# An antibody Fv against a ParB-like nuclease domain

The surface this antibody covers is largely helical, with a run of arginines and asparagines, an exposed tyrosine and, alongside, a small nonpolar patch on a loop. It belongs to a ParB-like nuclease domain-containing protein from Nitrobacteraceae.

Target sequence: MITVADIQKDLPDWPAGVIEPWLIEFANDPGMGWPPPEPYGNHRWGRLLGQRPISWWRDVTWTLEKTDCGIDGLTPKAKADVMDIRKEMEGGKPDPTTKRRWDNLFRYVLNDGSFPVSPVVMRRPEGLSPIDGTHRLAVLSGLRLLPEAAFAAKKLAKPSNEQDVWMGKHKDRELPCAP

Starting design: VH: QVQLQESGPGLVKPSETLSLTCTVSGGSISKGNSYWGWIRQPPGKGLEWIGSILHNIFEEYNPSLKSRVTISVDTSKNQFSLKMNSMTAADTAVYYCARLRQYYRYSKDDYLEIAIDYWGQGTLVTVSS VL: QSALTQPPSVSGAPGQRVAISCTGSSADIEYIDSVHWYQQLPRTAPKLLIYGSNKRPSGVPDRFSGSQSGTSASLVITGLQPEDEADYFCQSFVYSKDAEVFGTGTKVTVL

Here is the predicted structure of the unmutated complex.
Amino acid sequence: MITVADIQKDLPDWPAGVIEPWLIEFANDPGMGWPPPEPYGNHRWGRLLGQRPISWWRDVTWTLEKTDCGIDGLTPKAKADVMDIRKEMEGGKPDPTTKRRWDNLFRYVLNDGSFPVSPVVMRRPEGLSPIDGTHRLAVLSGLRLLPEAAFAAKKLAKPSNEQDVWMGKHKDRELPCAP
Amino acid sequence: QVQLQESGPGLVKPSETLSLTCTVSGGSISKGNSYWGWIRQPPGKGLEWIGSILHNIFEEYNPSLKSRVTISVDTSKNQFSLKMNSMTAADTAVYYCARLRQYYRYSKDDYLEIAIDYWGQGTLVTVSS
Amino acid sequence: QSALTQPPSVSGAPGQRVAISCTGSSADIEYIDSVHWYQQLPRTAPKLLIYGSNKRPSGVPDRFSGSQSGTSASLVITGLQPEDEADYFCQSFVYSKDAEVFGTGTKVTVL
């Protein structure tokens, strides 16, 4: 079983809060493993790591930053993905396991006002780009549309667009291929 | 640390209503992202989940018991309660209150796992005439 | 009858390895969530041992490990100790039951 410590051998300055939610589950998927094969070729790690080698990712610094996660600040692709997720969960017929996962996340953010785990993101010229966290952003978007009265009835505050994220910055200001 | 203490009658007559209360210390029922729940264990047998509540947000009950079970919260006393109607001898069990913690598993699917991380000591409830 | 079946008992000598299975029925092929494990020492409340199929809470020794493949899960105890003599229950959300379900329970005996 691949652990955070195993990945930190190759990415020593990376926080557990970035590695665990993003990389661990993929590393433990069948046919994946750690470290990724380089060059990637058609290996699944290539797409997941934005076609950048581990040595490139080693030069990324992660900071936990409070950031505007509102839908209008996302890249056009991320905004489209958020809208597609919401369309399925709010008006579609998702299978029961998917619906239960969405409902549990929705209730968590409704109750806490924050994400259970901070998204992993980078800033692109066209907006905020989630590497990990698109469903969390979709839940926030949906909650932001509810009237204040819905929150007041539960003695809750409407969750803020300002949320903690893991913001990645490459030393040379380079970016991975867009997800 | 969170501590849970059950209180209520140890003996209930058939057809009557069981009322149990769980007092929570070291944590808040109305704040945080924990569910609060009830589980029972008939003597010498296995465990049965009765239901759970995320205060003022969501209640979930075992479908086999749902018609006669209610869980409620008193935030001023930091307590939650179980009412179970129409008790029978088959309902004789040790009743546990519990905290169910949410654990994040998969960021891609945002999979929140819910497991019981604290149990009360349990209280035996006997249903007998 | 529980939707999660465990062997009624397993036994081993101190230092040995024991494994406990937790299996959903074929009628539950629509799946279960991650499996959690609880240890219940004699005359005490249960205690969380493994969550999320394979994760140990703080304070649980690393001789306890869990795994899951679909509706089948396993708890393994290596280096069996006398204090491991207890009842062990798996638990998961079972979609066909729309409920949290505990397994039938396994008594571990240390010889």
């Amino acid at each position: 079983m691949i652990t955070v410590a195993d990945i930190q051998k190759d990415l020593p300055d990376w926080p557990a809060g970035v590695i665990e939610p993003w990389l661990i589950e993929f590393a433990n998927d069948p046919g994946m493993g750690w470290p990724p094969p380089e060059p990637y070729g058609n290996h699944r790690w290539g797409r997941l790591l934005g076609q950048r080698p581990i040595s490139w990712w080693r030069d990324v610094t992660w900071t936990l930053e409070k950031t505007d996660c509102g839908i209008d600040g996302l890249t056009p692709k991320a905004k489209a993905d958020v809208m597609d997720i919401r369309k399925e969960m709010e008006g579609g017929k998702p299978d029961p396991t998917t619906k239960r996962r969405w409902d549990n996340l929705f209730r968590y953010v409704l109750n806490d006002g924050s994400f259970p785990v901070s998204p992993v993101v980078m800033r692109r010229p066209e907006g905020l780009s989630p590497i990990d966290g698109t469903h969390r952003l979709a839940v926030l978007s949906g909650l932001r549309l509810l009237p204040e009265a819905a929150f007041a009835a539960k003695k809750l505050a409407k969750p803020s667009n300002e949320q903690d994220v893991w913001m990645g910055k490459h030393k040379d200001r380079e970016l991975p291929c867009a997800p | 640390q969170v501590q849970l203490q059950e209180s209520g009658p140890g003996l209930v007559k058939p057809s009557e209503t069981l009322s149990l209360t769980c007092t929570v210390s070291g944590g808040s029922i109305s704040k945080g992202n924990s569910y609060w729940g009830w589980i029972r264990q008939p003597p010498g047998k296995g465990l049965e989940w009765i239901g759970s509540i995320l205060h003022n947000i969501f209640e979930e009950y075992n479908p086999s018991l749902k018609s006669r079970v209610t869980i409620s919260v008193d935030t001023s006393k930091n307590q939650f309660s179980l009412k179970m109607n129409s008790m029978t001898a088959a309902d004789t069990a040790v009743y546990y209150c519990a905290r169910l913690r949410q654990y994040y598993r998969y960021s891609k699917d945002d999979y929140l796992e819910i497991a019981i991380d604290y149990w009360g000591q349990g209280t035996l409830v006997t249903v007998s005439s | 009858q529980s939707a999660l079946t465990q062997p009624p008992s397993v036994s081993g000598a101190p230092g040995q390895r024991v494994a406990i299975s937790c299996t959903g029925s074929s009628a539950d092929i629509e799946y279960i969530d991650s499996v959690h494990w609880y240890q219940q020492l004699p005359r005490t409340a249960p205690k969380l041992l493994i969550y999320g199929s394979n994760k140990r809470p703080s304070g649980v020794p690393d001789r306890f490990s869990g795994s899951q493949s679909g509706t089948s899960a396993s708890l393994v105890i290596t280096g069996l100790q006398p204090e491991d003599e207890a009842d062990y229950f798996c638990q998961s959300f079972v979609y066909s039951k729309d409920a949290e379900v505990f397994g039938t329970g396994t008594k571990v005996t240390v010889l």

All structures and outcomes here are computed predictions, and none has been verified by measurement.

Binder residues carry HC for the heavy chain or LC for the light chain, and unprefixed residues belong to the target. Numbering runs sequentially along each chain and follows no antibody scheme. Each variant is made from the working design, the best so far, and compared with it.

## HC F58A/I114K

HC F58 in CDR-H2 rests against R107, while HC I114 in CDR-H3 only grazes N104. What is your verdict on alanine and lysine here: a help, a hindrance, or neither?

Prediction: A help. This variant becomes the working design.

HC A58 still touches R107, HC E60 gains a salt bridge to it, and the HC L112 backbone hydrogen-bonds to N104. Removing the ring may let the arginine reach the glutamate. HC K114 lies near the like-charged R100, however, and neither substitution can be credited alone.

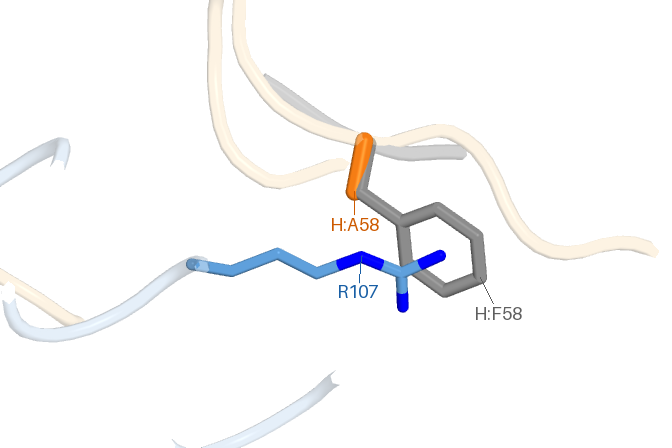
HC F58A beside R107, with the old side chain gray, the new one orange and the target residue blue. Each close-up shows one of several predicted models, with close polar atoms joined by dashes; the text follows the consensus of the predictions, so the two can differ.

## HC Y104P

HC Y104 in CDR-H3 lies against P116 and V117. Does proline push affinity up or down?

Prediction: Neither direction, it seems. The working design stays.

Proline keeps only V117. HC N33 gains a hydrogen bond to Y108, while HC D110 leaves L105 and HC L112 loses its bond to N104. The tyrosine ring appears dispensable here.

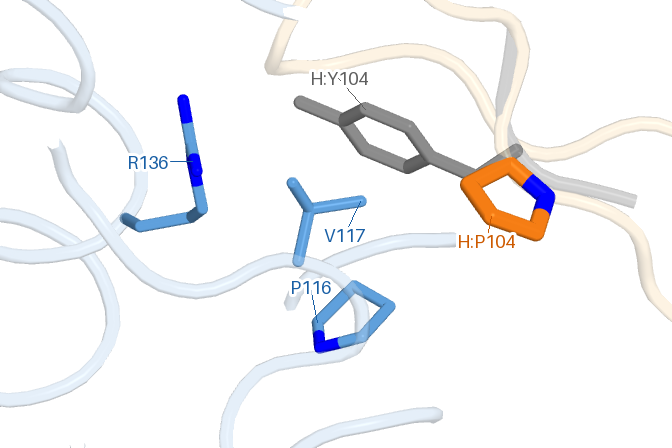
HC Y104P with P116, V117 and R136.

## HC N33W

HC N33 in CDR-H1 sits against Y108 and hydrogen-bonds to N111 and D112. Would you anticipate weaker binding with tryptophan?

Prediction: Yes, far weaker binding is expected, and the asparagine stays.

Tryptophan still meets Y108 but makes neither hydrogen bond, and HC L54 loses contact with N111. A small amide can both donate and accept hydrogen bonds, which probably suits this polar spot better than a bulky indole.

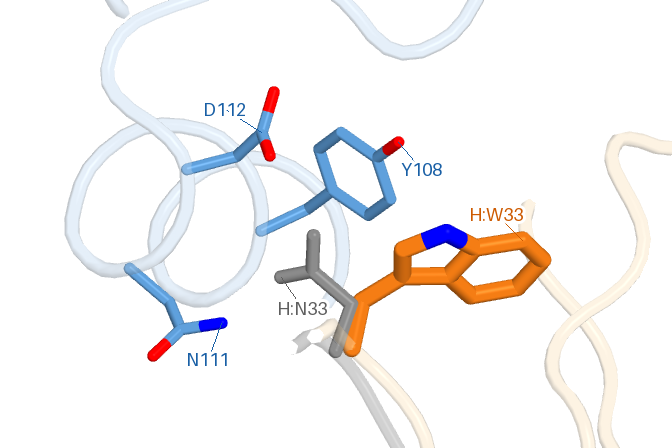
HC N33W with Y108, N111 and D112.

## HC L112F

HC L112 in CDR-H3 nestles among N104, L105, Y108 and P116, its backbone bonded to N104. Is it fair to say that phenylalanine outperforms it?

Prediction: No, the variant underperforms and is set aside.

The ring touches the same residues, but the backbone hydrogen bond goes. A new salt bridge from HC R105 to E25 does not make up the difference. The rigid ring may fit this hollow only by displacing the loop.

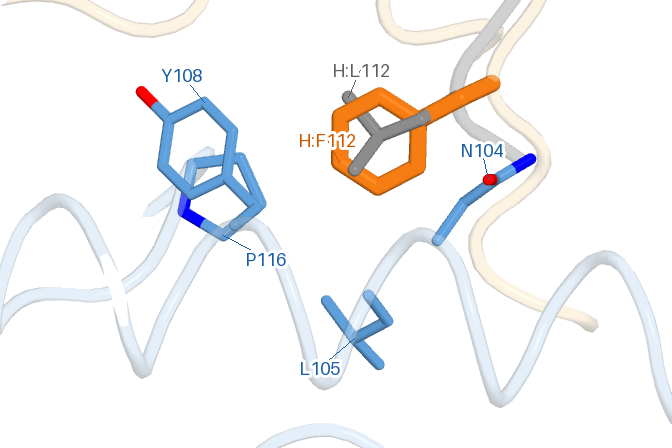
HC L112F among N104, L105, Y108 and P116.

## HC Y35N/Q102L

HC Y35 in CDR-H1 brushes N104 and R107, and HC Q102 in CDR-H3 brushes N104 and Y108. Do asparagine and leucine compromise binding?

Prediction: Yes, severely. Neither is kept.

HC N35 has no stable target contact, and HC L102 just reaches Y108. HC N33 loses its bond to D112, although contacts appear elsewhere, including a salt bridge from LC D33 to R100. These shifts hardly explain so large a drop; perhaps the original residues brace the loops.

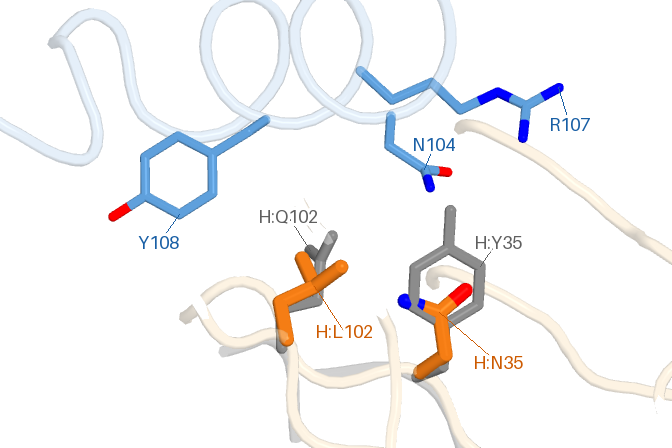
HC Y35N/Q102L near N104, R107 and Y108.

## HC Y35T/Y106S

HC Y35 lightly touches N104 and R107, while HC Y106 in CDR-H3 covers E20, P21 and V117. Are threonine and serine a help, a hindrance, or neither?

Prediction: A major hindrance. Both tyrosines remain.

HC T35 makes no lasting contact, and HC S106 trades the tyrosine's patch for a hydrogen bond to E25. HC Y104 picks up P21, and HC L54 leaves N111. Either missing ring could be responsible, though both variants replacing HC Y35 fare very poorly.

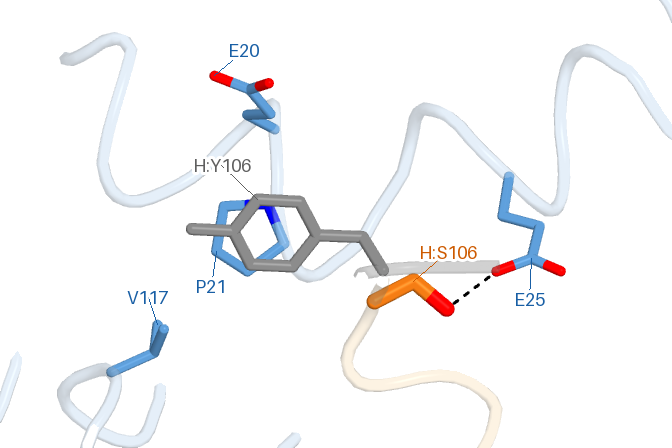
HC Y106S with E20, P21, E25 and V117.

## HC L54N/I57F

In CDR-H2, HC L54 touches N111, and HC I57 fits against R107, L110 and N111. In your opinion, do asparagine and phenylalanine move affinity up or down?

Prediction: Sharply down. The pair is dropped.

The variant cannot be placed reliably on the target, so there are no new contacts to interpret. Lost nonpolar packing or crowding by the ring is plausible, but conjectural.

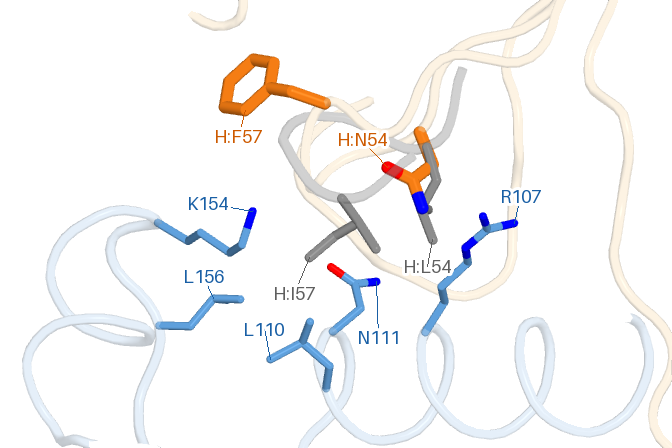
HC L54N/I57F laid onto the earlier design's pose, with R107, L110, N111, K154 and L156.

## LC Y31D

LC Y31 in CDR-L1 leans on T97. Would you expect aspartate to bind less well?

Prediction: No, comparable binding is expected. The working design is unchanged.

Aspartate hydrogen-bonds to T97, while LC E100 loses its salt bridge to R100. Threonine offers both a methyl and a hydroxyl, which may be why it accepts either partner.

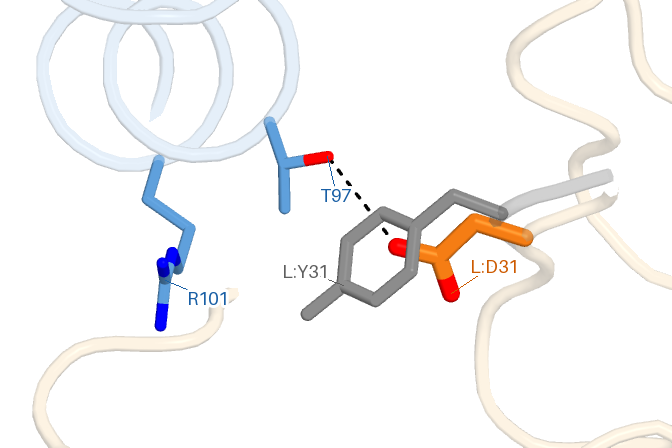
LC Y31D with T97 and R101.

## HC Y104P/LC D33E

HC Y104 contacts P116 and V117, and LC D33 in CDR-L1 scarcely reaches R100. Can we say that proline and glutamate together outperform the working design?

Prediction: We can, and both are carried forward.

LC E33 lies along R100 and forms a salt bridge with it. HC P104 again keeps V117, and HC N33 again gains its bond to Y108. Since proline alone makes little difference, the gain probably comes from glutamate, whose extra methylene extends the charge toward the arginine.

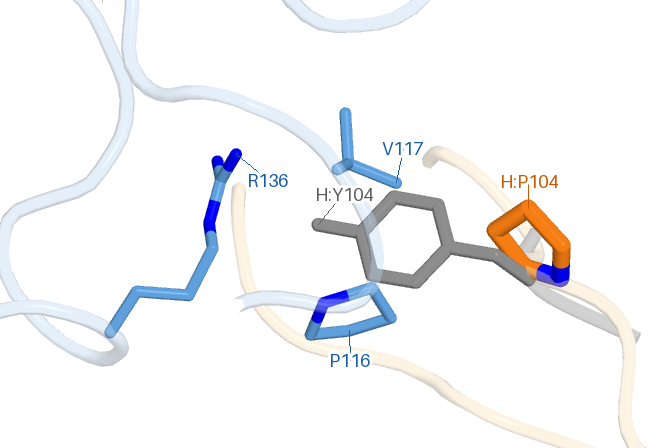
HC Y104P with P116, V117 and R136.

## HC S107H/LC N54W

HC S107 in CDR-H3 skims E25, and LC N54 in CDR-L2 skims M1. Does enlarging them to histidine and tryptophan compromise binding?

Prediction: No, the variant about matches the working design, which stays.

Histidine contacts E25 and F26 and hydrogen-bonds to D29, tryptophan meets M1, and HC R105 pairs with E25. Meanwhile HC K108 gives up F26 and D29 and moves away from the like-charged R44. The gains and losses may simply cancel.

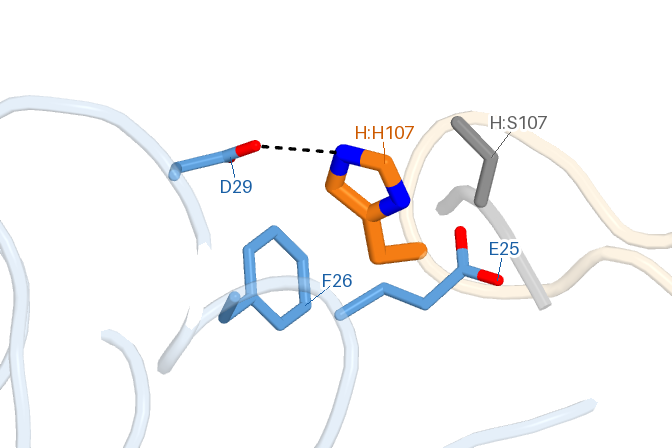
HC S107H with E25, F26 and D29.

## HC G32R/D109L

The backbone of HC G32 in CDR-H1 hydrogen-bonds to N111, while HC D109 in CDR-H3 currently has no steady partner. How do you judge arginine and leucine: a help, a hindrance, or neither?

Prediction: A hindrance, so neither is adopted.

HC R32 bonds to the D112 backbone instead, and HC L109 finds no stable contact. HC N33 loses its bonds to Y108 and D112. Disturbance of CDR-H1 is a likely cause, although the leucine may contribute.

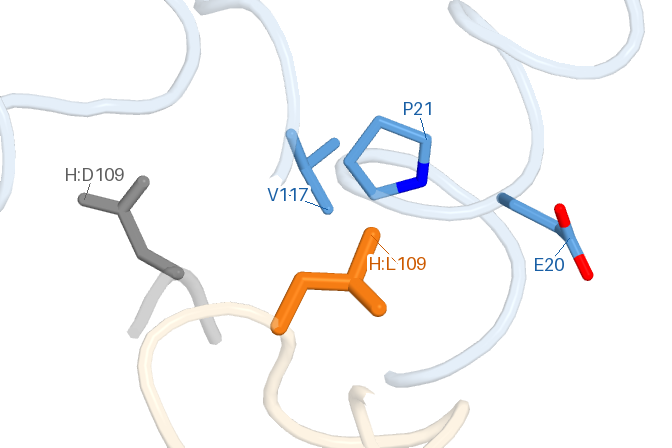
HC D109L, with the old binder laid onto the new pose, near E20, P21 and V117.

## HC D110T

In the working design, HC D110 in CDR-H3 rests on H135. Which way does threonine push affinity?

Prediction: Up. The substitution joins the working design.

Threonine touches V117 and hydrogen-bonds to R136, and HC D109 takes over H135, though HC L112 loses its backbone bond to N104. Aspartate can also engage R136, as it does in the starting design, so threonine's advantage may lie in adding a nonpolar surface for the valine.

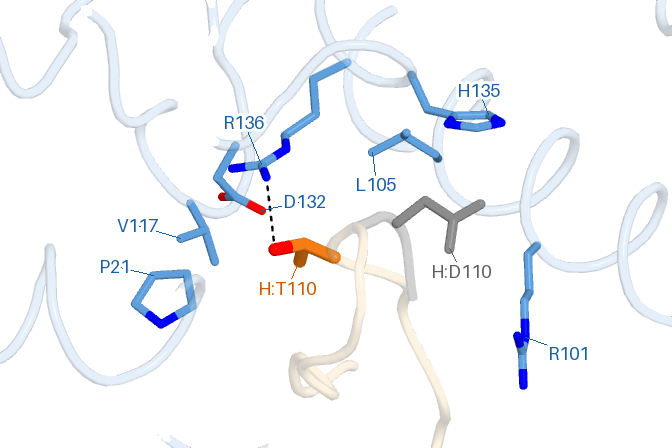
HC D110T with nearby target residues, including V117, H135 and R136.

## HC Y106N/LC Y95D

HC Y106 covers E20, P21 and V117, and LC Y95 in CDR-L3 spans P96, T97 and R100. Should we anticipate poorer binding with asparagine and aspartate?

Prediction: Yes, weaker binding is anticipated. The tyrosines stay.

HC N106 hydrogen-bonds to E20 but loses V117. LC D95 bonds to T97 and pairs with R100 but loses P96. Salt bridges from HC E60 to R100 and HC D109 to R136 also disappear. The new polar contacts apparently do not repay these losses.

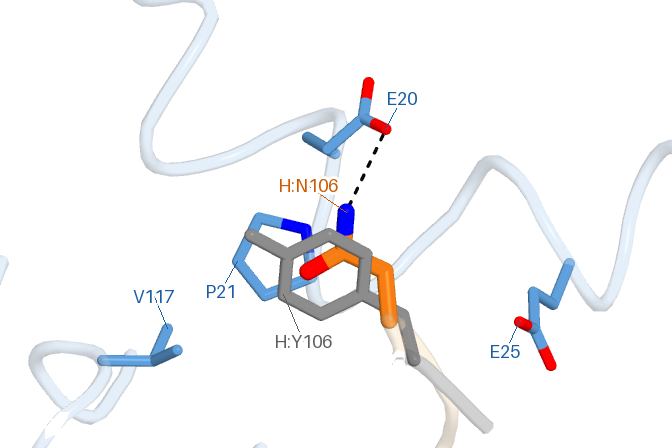
HC Y106N with E20, P21, E25 and V117.

## HC Y106R/LC Y95W

The same tyrosines, on their patches around P21 and P96, now become arginine and tryptophan. Does this variant outperform the working design?

Prediction: No, it falls short and is not retained.

HC R106 forms a salt bridge with E20 and touches P21 and E25, but leaves V117. LC W95 keeps only P96, and HC L112 slips off N104. Either substitution may spoil a fit that suits tyrosine.

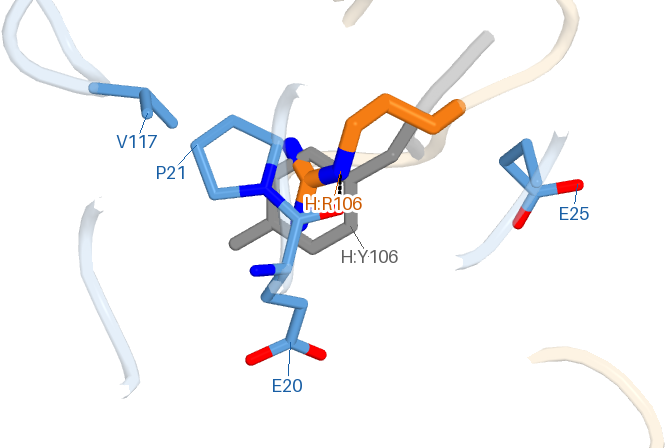
HC Y106R with E20, P21, E25 and V117.

## HC Y106F

Phenylalanine removes only the hydroxyl from HC Y106, which lies over E20, P21 and V117. Does that compromise binding?

Prediction: No, modelled binding is about equal. Tyrosine is retained.

Phenylalanine preserves the same contacts, suggesting that the ring does the work and the hydroxyl adds little.

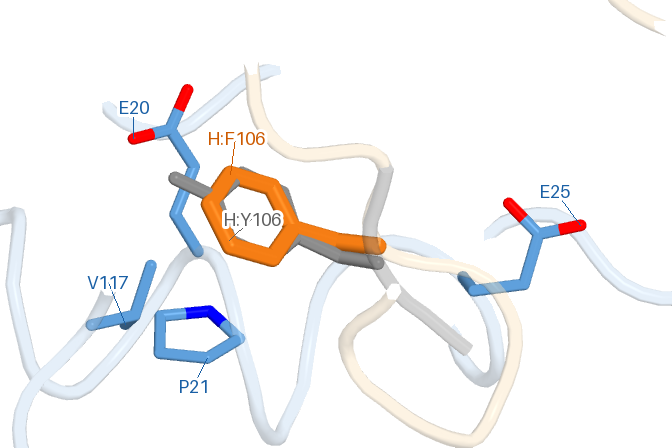
HC Y106F with E20, P21, E25 and V117.

## HC Q102S/D109Y

HC Q102 grazes N104 and Y108. HC D109 now hydrogen-bonds to H135 and pairs with R136, but sits near the like-charged D132. What is your verdict on serine and tyrosine: a help, a hindrance, or neither?

Prediction: Neither, really. The working design stands.

HC S102 just reaches Y108, and HC Y109 simply rests on H135. HC L112 regains its bond to N104 as HC N33 loses its bond to Y108. Relief from repulsion may offset the lost salt bridge.

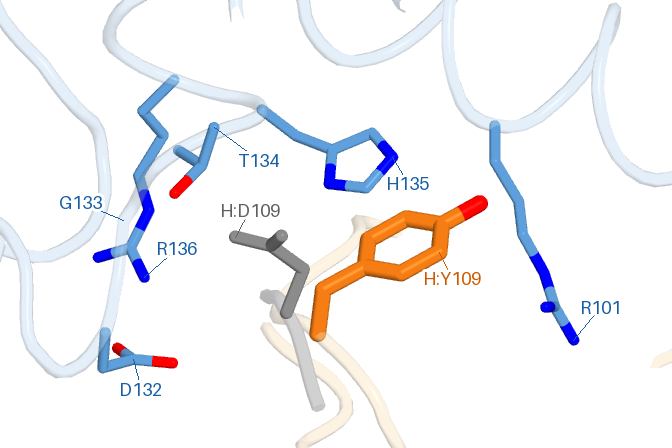
HC D109Y with nearby target residues, including D132, H135 and R136.

## HC Y106P/T110D

HC Y106 covers E20, P21 and V117, while HC T110 touches V117 and bonds to R136. Do proline and a return to aspartate send affinity up or down?

Prediction: Down. The variant is set aside.

HC P106 hardly reaches P21, and HC D110 forms a salt bridge with R136, while HC D109 leaves H135. Both substituted positions lose V117, and both may contribute, since aspartate already trails threonine in the direct comparison.

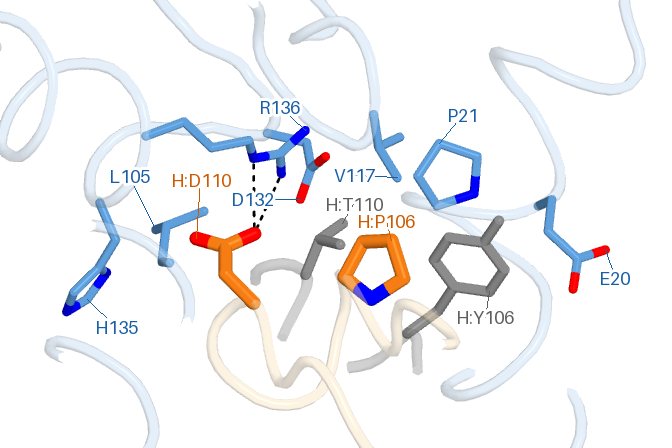
HC Y106P/T110D with nearby target residues, including P21, V117, H135 and R136.

## The final design

The best design carries HC F58A/Y104P/D110T/I114K and LC D33E. It is predicted to bind far better than the starting design, with a confidently modelled interface.

Final sequence: VH: QVQLQESGPGLVKPSETLSLTCTVSGGSISKGNSYWGWIRQPPGKGLEWIGSILHNIAEEYNPSLKSRVTISVDTSKNQFSLKMNSMTAADTAVYYCARLRQYPRYSKDTYLEKAIDYWGQGTLVTVSS VL: QSALTQPPSVSGAPGQRVAISCTGSSADIEYIESVHWYQQLPRTAPKLLIYGSNKRPSGVPDRFSGSQSGTSASLVITGLQPEDEADYFCQSFVYSKDAEVFGTGTKVTVL

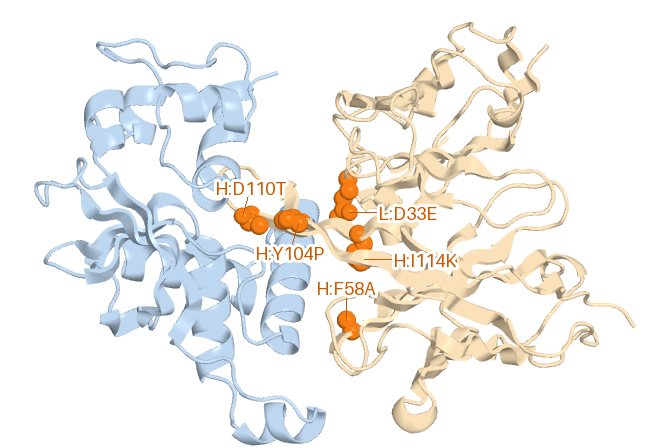
The whole final complex, target pale blue and binder pale orange, with side chains that differ from the start as orange spheres.

## What this target wants from a binder

Along the basic helix, the predictions favor acidic side chains with enough reach: LC E33, LC E100 and HC E60 surround R100, and HC E60 also engages R107 beside the small HC A58. Around Y108, N111 and D112, they favor compact hydrogen-bonding partners, especially HC N33 with the neighboring HC G32 backbone.

For packing, they prefer leucine to phenylalanine at HC 112, and threonine to aspartate at HC 110, between V117 and R136. Tyrosine and phenylalanine serve about equally at HC 106. Positions HC 104 and LC 31 can do without their rings.

The predictions argue most directly against added bulk at HC 33 and HC 112. They also discourage removing the ring at HC 106 or replacing HC G32, HC Y35, HC L54, HC I57 or LC Y95, though that evidence comes only from paired substitutions. A new salt bridge does not by itself improve predicted binding, particularly when existing packing is lost along with it.